A lone phenylalanine stands among the methionines and charged residues of the helix that forms most of this site. The target is a polymerase nucleotidyl transferase domain-containing protein from Methanosarcinales, possibly just one domain of it, and the binder is an antibody Fv. All structures and binding outcomes here are computational estimates, and none has been measured.

Target sequence: MDKEEIIKIIRDEVSKEFGAERIKDVEYFGPCEGDDLDVIVYVEGINERNNDTMGVRMRLFDMFLEMDIDVLLRIARAKDDMCKEVVA

Starting design: VH: EVQLVQSGAEVKKPGASVKVSCKASGYTSDDEAIHWVRQAPGQGLEWIGGIFTKYDNIKYRQKFQGRVTMTADTSTSTVYMELSSLRSEDTAVYYCARRNIYDGSSDNESGLDVWGQGTLVTVSS VL: DVQVTQSPSSLSASVGDRVTITCRSSQSLLYFDGINMLSWYLHKPGKAPQLLIYEASKRASGVPDRFSGSGSGTDFTLTISSLQPEDFATYYCMQLYRRPLTFGQGTKVEIK

Folding the sequences together gives this model.
Amino acid sequence: MDKEEIIKIIRDEVSKEFGAERIKDVEYFGPCEGDDLDVIVYVEGINERNNDTMGVRMRLFDMFLEMDIDVLLRIARAKDDMCKEVVA
Amino acid sequence: EVQLVQSGAEVKKPGASVKVSCKASGYTSDDEAIHWVRQAPGQGLEWIGGIFTKYDNIKYRQKFQGRVTMTADTSTSTVYMELSSLRSEDTAVYYCARRNIYDGSSDNESGLDVWGQGTLVTVSS
Amino acid sequence: DVQVTQSPSSLSASVGDRVTITCRSSQSLLYFDGINMLSWYLHKPGKAPQLLIYEASKRASGVPDRFSGSGSGTDFTLTISSLQPEDFATYYCMQLYRRPLTFGQGTKVEIK
Repeated sequence: MDKEEIIKIIRDEVSKEFGAERIKDVEYFGPCEGDDLDVIVYVEGINERNNDTMGVRMRLFDMFLEMDIDVLLRIARAKDDMCKEVVA
Repeated sequence: EVQLVQSGAEVKKPGASVKVSCKASGYTSDDEAIHWVRQAPGQGLEWIGGIFTKYDNIKYRQKFQGRVTMTADTSTSTVYMELSSLRSEDTAVYYCARRNIYDGSSDNESGLDVWGQGTLVTVSS
Repeated sequence: DVQVTQSPSSLSASVGDRVTITCRSSQSLLYFDGINMLSWYLHKPGKAPQLLIYEASKRASGVPDRFSGSGSGTDFTLTISSLQPEDFATYYCMQLYRRPLTFGQGTKVEIK
């Protein structure tokens, strides 16, 4: 499974919980030692330790373990309106 | 409530193959993985491999690579494990077990939470 | 591969005893803050294994309060606070951090 496919799965699951419009950025890098891919998804107005946020991370961990893909995922709070990219 | 029902005991000769079925009943989701674990007499539990049917992803423990095949029939909610080139060391009880993928709407238990009743496979000379 | 090693291999105990079983992993099983991918199982001859503890410390549905799990990173413990007649069994830890999934060698709890 390539990086684009992995990112799509992550975006889809995060979107189901928070809505696609709240996803402000996705950064990824790797492979890194021990991980096939490291991913940070920036979501507007979330708390990283909220049950909803931790639940999405747990679900994606379970899915990727079963796909034998070592993904380190963080879901981070996007800064409110300060770092939005506007593409018009 | 999910239950896993396995096929019955088998007696095989060395060199033969065995195919064990594991049928899920009750509510199931396509976000489940089925794992196979065996226990030979006097031994501990040994993971054989697993299948994640949603993405058709299958992995085996290296020692079984080349001898084991796992398949799924989603229309019947059944997973199969076939072990070929049987040896006397393959005599064991074979279990299928579900690993429930966290879905956010219930208390998901992230281990192997539902197990089949086991299938005794005896390889006799 | 991630190795998990249990201690002791066996123990003898009486009904009412406090029993402690340890599991050590060759690498950290901590995924993120507070979530350790380790589970504990009970196995009796002629029966399927039963999930007791998941995520190192969470009790599975229907598991009595006398069972508890603790630990983080590489060192984990299953505790039975007051052993009951039905608790004489073999106990296994298993890591779910990386494939292949690996079990400890088991700890047989026998009646004294």

Numbering is sequential along each chain and follows no antibody scheme. Binder residues are marked heavy-chain or light-chain, and all others belong to the target. At the start, the heavy-chain loops cover Asp62, Met63, Glu66 and Met67, while the light-chain loops surround Phe61 and reach Asp68 and Asp70. Each mutant is made from the best design so far, called the template, and compared with it.

## Mutant 1

Heavy-chain Y55F removes the hydroxyl from a CDR-H2 tyrosine lying against Ile9, Met63 and Met67. The edit leaves predicted affinity about the same, and the template stays. Phenylalanine keeps the same neighbors, which suggests that the ring is enough for this nonpolar patch.

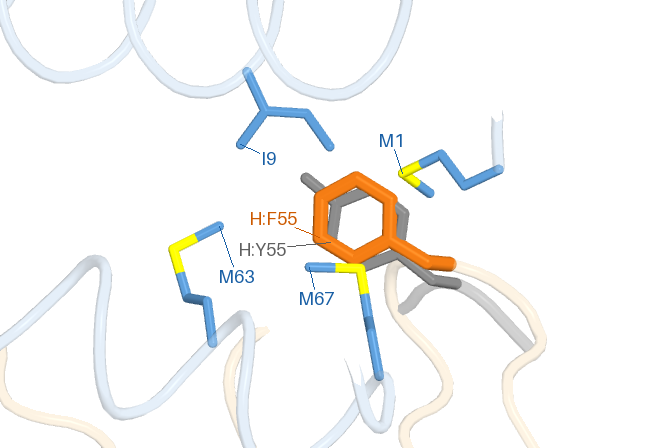
Heavy-chain Y55F, with the old side chain gray, the new one orange, and target residues Met1, Ile9, Met63 and Met67 blue. These views use one predicted model apiece and draw its polar contacts as dashes; only those that persist from model to model count as bonds in the text.

## Mutant 2

Heavy-chain I101D replaces a CDR-H3 isoleucine resting on Asp62, and light-chain Y31V replaces a CDR-L1 tyrosine resting on Phe61. What the pair produces is weaker predicted binding, so it is dropped. The mutant cannot be placed reliably on the target. A carboxylate beside Asp62 may be repelled, though the two edits are not separated here.

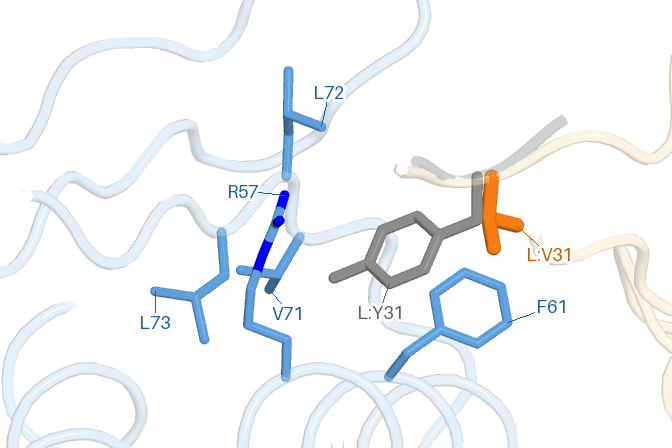
Light-chain Y31V near target Arg57, Phe61, Val71, Leu72 and Leu73.

## Mutant 3

Light-chain R99L replaces a CDR-L3 arginine that hydrogen-bonds to the backbone of Leu65 and Glu66, lies against Glu66 and Asp68, and forms a salt bridge with Glu66. This mutant is predicted to bind far more strongly, and it becomes the template.

Leucine retains only the Asp68 contact. Heavy-chain Lys59 gains contact with Met67 but loses its salt bridge to Asp68, heavy-chain Asn57 loses its hydrogen bond to the Met67 backbone, and light-chain Tyr97 eases off Phe61. These changes, mostly losses, do not explain the gain. Possibly the arginine's bonds fail to repay the cost of taking its charge out of water.

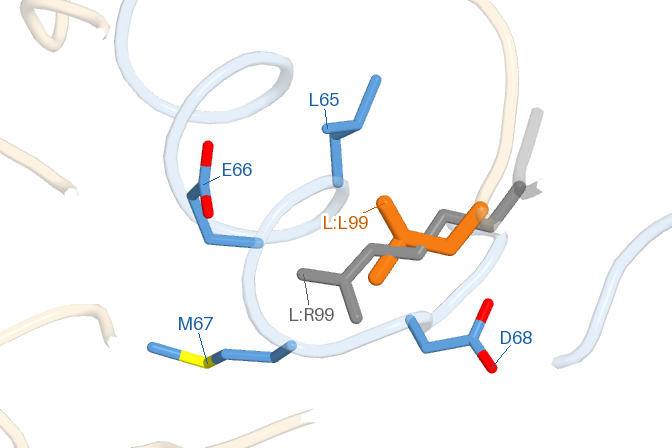
Light-chain R99L beside target Leu65, Glu66, Met67 and Asp68.

## Mutant 4

Heavy-chain R99H replaces a CDR-H3 arginine that forms salt bridges with Asp62 and Glu66 and a hydrogen bond to the Asp62 backbone. Light-chain L96Y enlarges a leucine that only grazes Phe61 and Leu65. The binder bearing both is expected to engage the target far less tightly than the template does, and its pose is uncertain. Histidine, shorter and mostly neutral, probably cannot keep the salt bridges, and the tyrosine may crowd the helix.

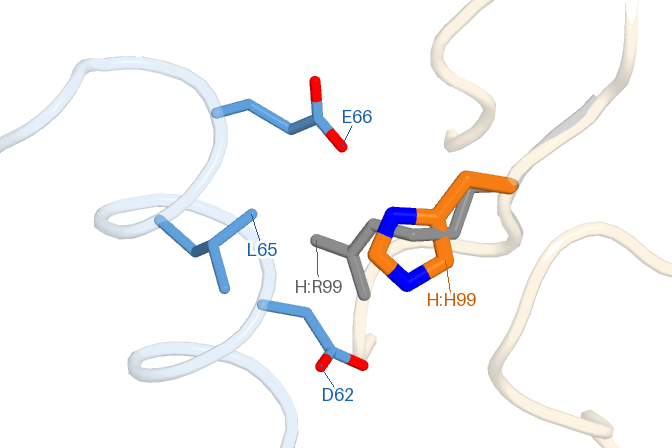
Heavy-chain R99H laid onto the template's pose, with target Asp62, Leu65 and Glu66.

## Mutant 5

Heavy-chain F52V removes a CDR-H2 ring touching Met63, Glu66 and Met67, while light-chain L99I reshapes the leucine at Asp68. The predicted outcome is a large loss of affinity, with no dependable structure of the complex. Valine may be too short to reach the methionines, or isoleucine's branching may fit poorly.

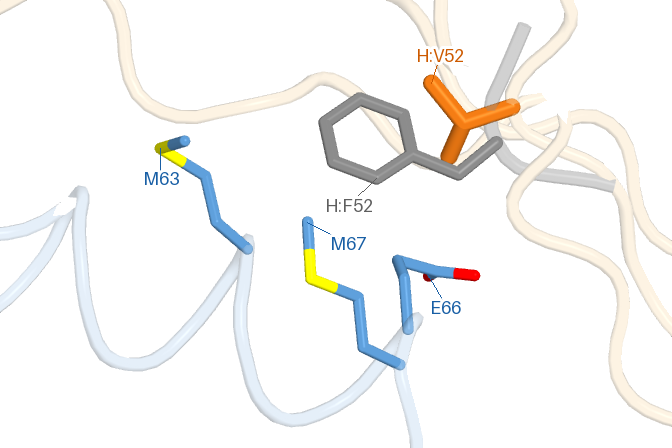
Heavy-chain F52V laid onto the template's pose, with target Met63, Glu66 and Met67.

## Mutant 6

Heavy-chain I101E puts an acid in place of the isoleucine on Asp62, and light-chain Y31L puts leucine in place of the tyrosine on Phe61. Together they leave the modelled hold on the target far looser. No trustworthy pose emerges. Repulsion from the acidic helix is again plausible, but the leucine may contribute too.

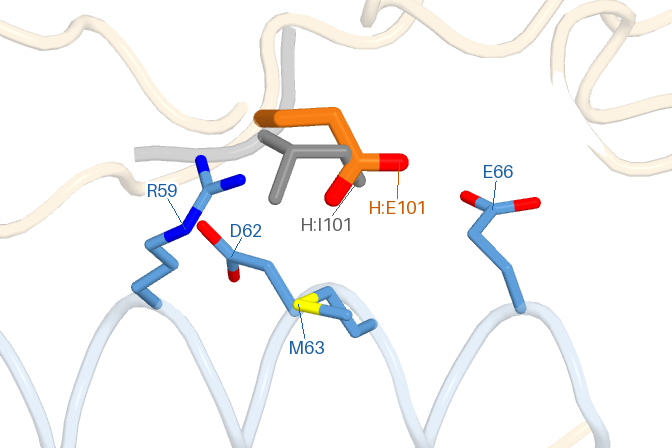
Heavy-chain I101E laid onto the template's pose, with target Arg59, Asp62, Met63 and Glu66.

## Mutant 7

Light-chain L96I and Y97L alter adjacent CDR-L3 residues that both just brush Phe61 and Leu65. The edits make little difference to predicted affinity and are not kept. The isoleucine remains at the margin, while the new leucine settles against Phe61. This edge of the interface seems to tolerate some nonpolar exchanges.

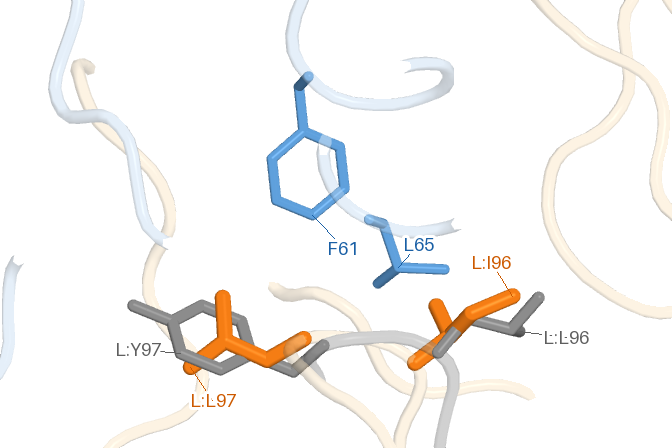
Light-chain Y97L and L96I beside target Phe61 and Leu65.

## Mutant 8

Heavy-chain I101K swaps the isoleucine on Asp62 for a positively charged side chain. The result is much weaker predicted binding, without a reliable pose. Lysine might seem a natural partner for aspartate, but this single edit suggests that compact nonpolar packing matters more here than matching the charge.

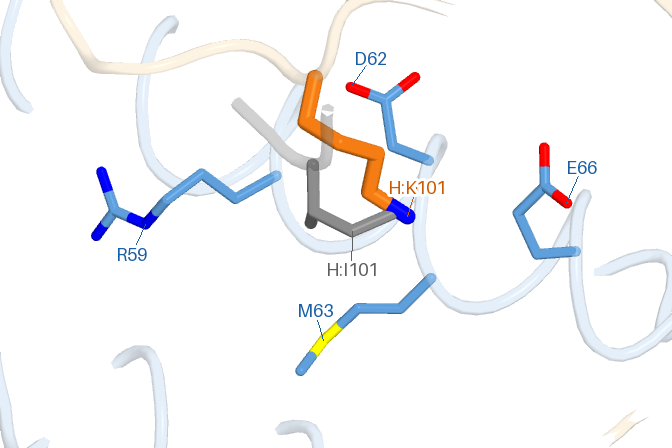
Heavy-chain I101K among target Arg59, Asp62, Met63 and Glu66.

## Mutant 9

Heavy-chain A33T enlarges a CDR-H1 alanine against Glu66, and heavy-chain R99E reverses the charge that pairs with Asp62 and Glu66. This mutant is computed to bind far more weakly than the template, and its placement is unresolved. Glutamate facing those acids is a likely cause, though threonine may also be a tight fit.

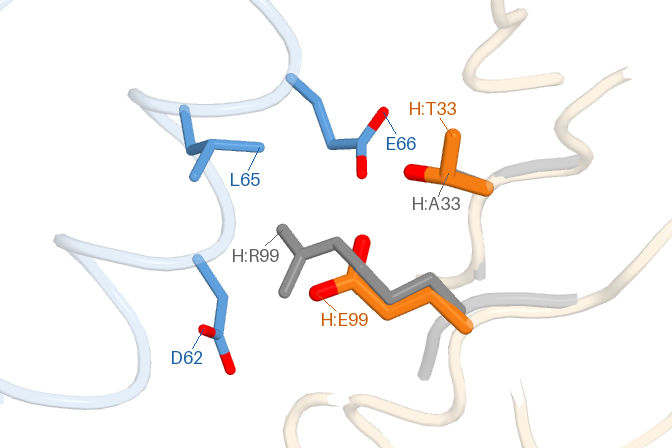
Heavy-chain R99E and A33T laid onto the template's pose, with target Asp62, Leu65 and Glu66.

## Mutant 10

Heavy-chain I101N replaces the isoleucine on Asp62 with a neutral polar residue of similar size. The binder bearing it is predicted to engage the target much less tightly than the template does. Its contacts cannot be read with confidence. With no charge added, the loss points to isoleucine's shape and nonpolar surface.

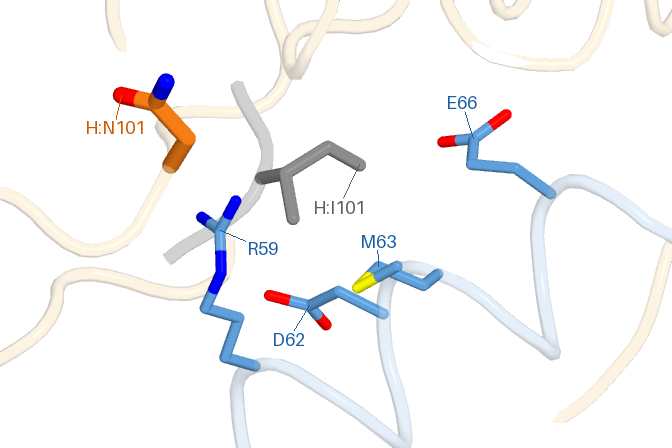
Heavy-chain I101N among target Arg59, Asp62, Met63 and Glu66.

## Mutant 11

Light-chain Y31V shrinks the tyrosine on Phe61. Light-chain R98Q neutralizes a CDR-L3 arginine that lies against Asp70, forms a salt bridge with it and hydrogen-bonds to the Gly34 backbone. The prediction is a large loss of affinity, with no settled pose. Glutamine cannot form that salt bridge, which may account for the loss, although it is not tested alone.

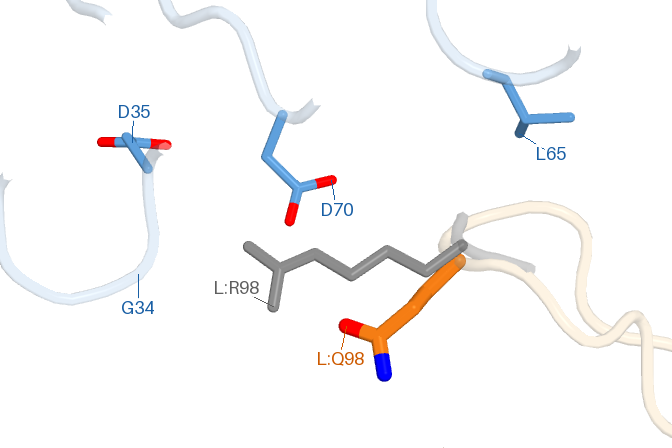
Light-chain R98Q laid onto the template's pose, with target Gly34, Asp35, Leu65 and Asp70.

## Mutant 12

Heavy-chain R99K exchanges the arginine at Asp62 and Glu66 for lysine, and light-chain Y31V again shrinks the tyrosine on Phe61. The pair leaves the predicted hold tighter, and both edits enter the template.

Lysine keeps just the Asp62 salt bridge, valine still touches Phe61, and heavy-chain Asn57 gains a hydrogen bond to the Glu66 backbone. Neither edit can be credited alone. Because valine is acceptable here, its partner edits are the likelier causes of the losses in mutants 2 and 11.

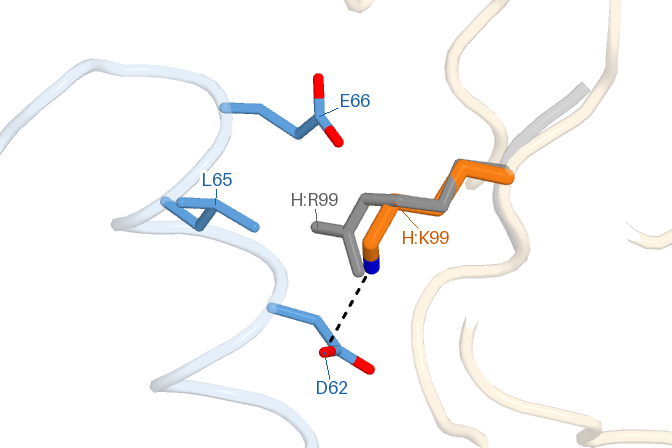
Heavy-chain R99K beside target Asp62, Leu65 and Glu66.

## Mutant 13

Heavy-chain N57Y replaces the CDR-H2 asparagine that bonds to the Glu66 backbone and touches Met67, and heavy-chain I101Y replaces the isoleucine on Asp62. The edits sharply decrease predicted affinity.

Heavy-chain Tyr57 lies along Glu66, Met67 and Asp68 without the hydrogen bond, and heavy-chain Tyr101 spreads over Asp62, Met63 and Glu66. Heavy-chain Lys99 gains a salt bridge to Glu66, but heavy-chain Lys59 leaves Met67, and heavy-chain Tyr102 loses its packing and backbone hydrogen bond with Arg59. The larger rings appear to make their contacts at their neighbors' expense.

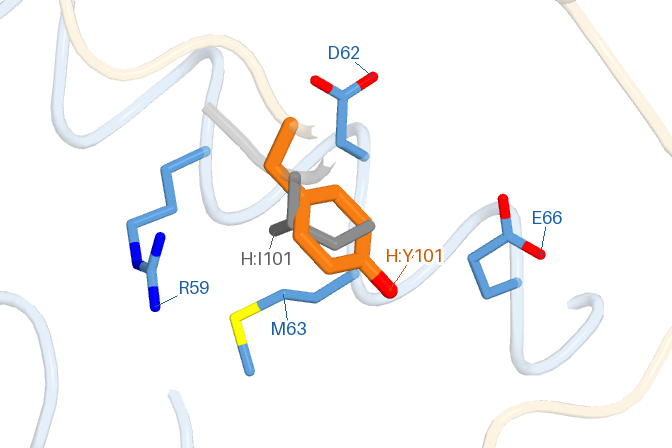
Heavy-chain I101Y among target Arg59, Asp62, Met63 and Glu66.

## Mutant 14

Heavy-chain N100K and N108Y replace two CDR-H3 asparagines, the first skimming Asp62 and the second lacking any steady target contact. What they produce is tighter predicted binding, and this mutant becomes the template.

The tyrosine hydrogen-bonds to Asp62, while the lysine stays at its fringe. Light-chain Met37 gains contact with Met58 as light-chain Ile35 loses it, and light-chain Phe32 leaves Met54. The new bond, the added positive charge near an acidic surface, or both could be responsible.

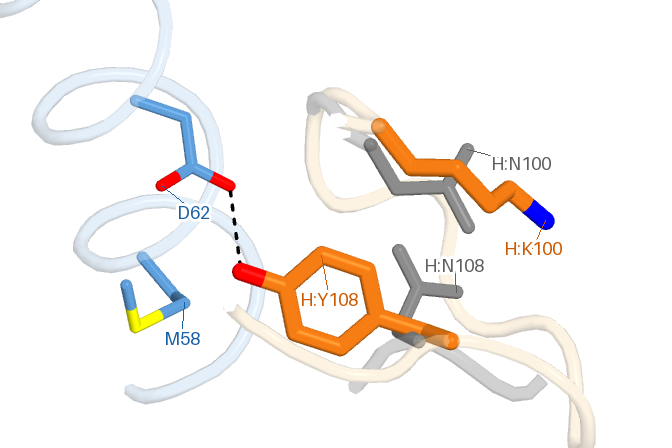
Heavy-chain N108Y and N100K near target Met58 and Asp62.

## Mutant 15

Heavy-chain A33Y enlarges the alanine on Glu66, and light-chain Y97F trims a tyrosine in faint contact with Phe61 and Leu65. This mutant is expected to bind more weakly than the template.

Both positions keep their contacts, and light-chain Phe32 and Asp33 reach Met54. However, heavy-chain Phe52 loses Met63, and heavy-chain Asn57 loses its bond to the Glu66 backbone. The bulky tyrosine may be displacing CDR-H2, though its effect is not isolated.

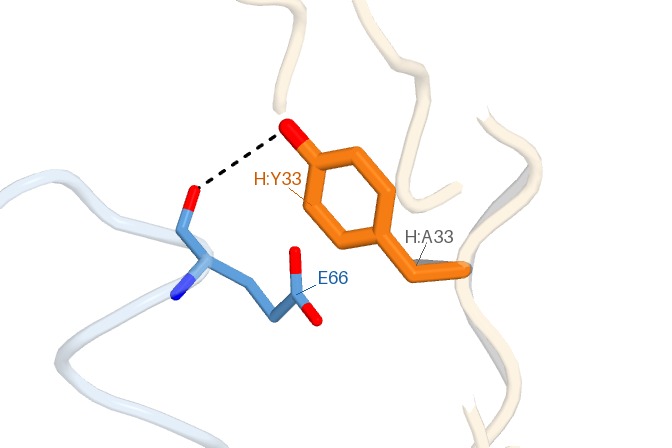
Heavy-chain A33Y against target Glu66.

## Mutant 16

Heavy-chain F52L replaces the ring on Met63, Glu66 and Met67, and heavy-chain K99R returns arginine in place of the lysine paired with Asp62. The binder bearing both engages the target about as tightly as the template in the prediction, so the template stays.

Leucine touches only Glu66. Arginine forms salt bridges with Asp62 and Glu66, bonds to the Asp62 backbone and lies against Asp62 and Leu65. Heavy-chain His35 now packs against Glu66, light-chain Phe32 and Asp33 meet Met54, and light-chain Met37 leaves Met58. Gains and losses may roughly cancel.

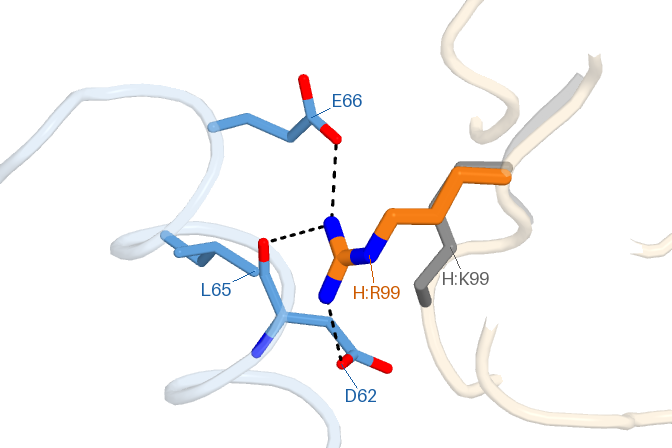
Heavy-chain K99R beside target Asp62, Leu65 and Glu66.

## What the predictions favor

The best design is mutant 14, predicted to bind far more strongly than the start, with a confidently modelled interface. It carries heavy-chain R99K, N100K and N108Y, and light-chain Y31V and R99L.

Final design: VH: EVQLVQSGAEVKKPGASVKVSCKASGYTSDDEAIHWVRQAPGQGLEWIGGIFTKYDNIKYRQKFQGRVTMTADTSTSTVYMELSSLRSEDTAVYYCARKKIYDGSSDYESGLDVWGQGTLVTVSS VL: DVQVTQSPSSLSASVGDRVTITCRSSQSLLVFDGINMLSWYLHKPGKAPQLLIYEASKRASGVPDRFSGSGSGTDFTLTISSLQPEDFATYYCMQLYRLPLTFGQGTKVEIK

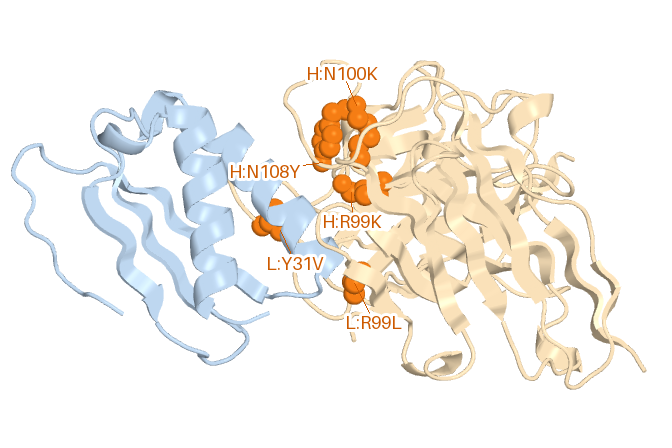
The final complex, with the target pale blue, the binder pale orange, and side chains that differ from the start as orange spheres.

Around Asp62, the predictions favor lysine or arginine at heavy-chain 99, isoleucine at heavy-chain 101, and the pairing of heavy-chain Lys100 with Tyr108, while heavy-chain Tyr102 lies along Gly55, Met58 and Arg59. Over Met63, Glu66 and Met67, they favor a sizeable nonpolar residue at heavy-chain 52 and a ring at heavy-chain 55, with the smaller heavy-chain Ala33 and Asn57 retained. Light-chain 99 does much better with leucine than arginine, light-chain Arg98 appears worth keeping for Asp70, and valine can suffice at light-chain 31 against Phe61.

The predictions most clearly disfavor polar or charged residues at heavy-chain 101. Paired edits also argue against removing the positive charge at heavy-chain 99 or light-chain 98, shrinking heavy-chain 52 to valine, and placing bulky rings at heavy-chain 33, 57 or 101. Acidic as this site is, it appears to reward positive charge only at particular positions, with compact nonpolar side chains between them.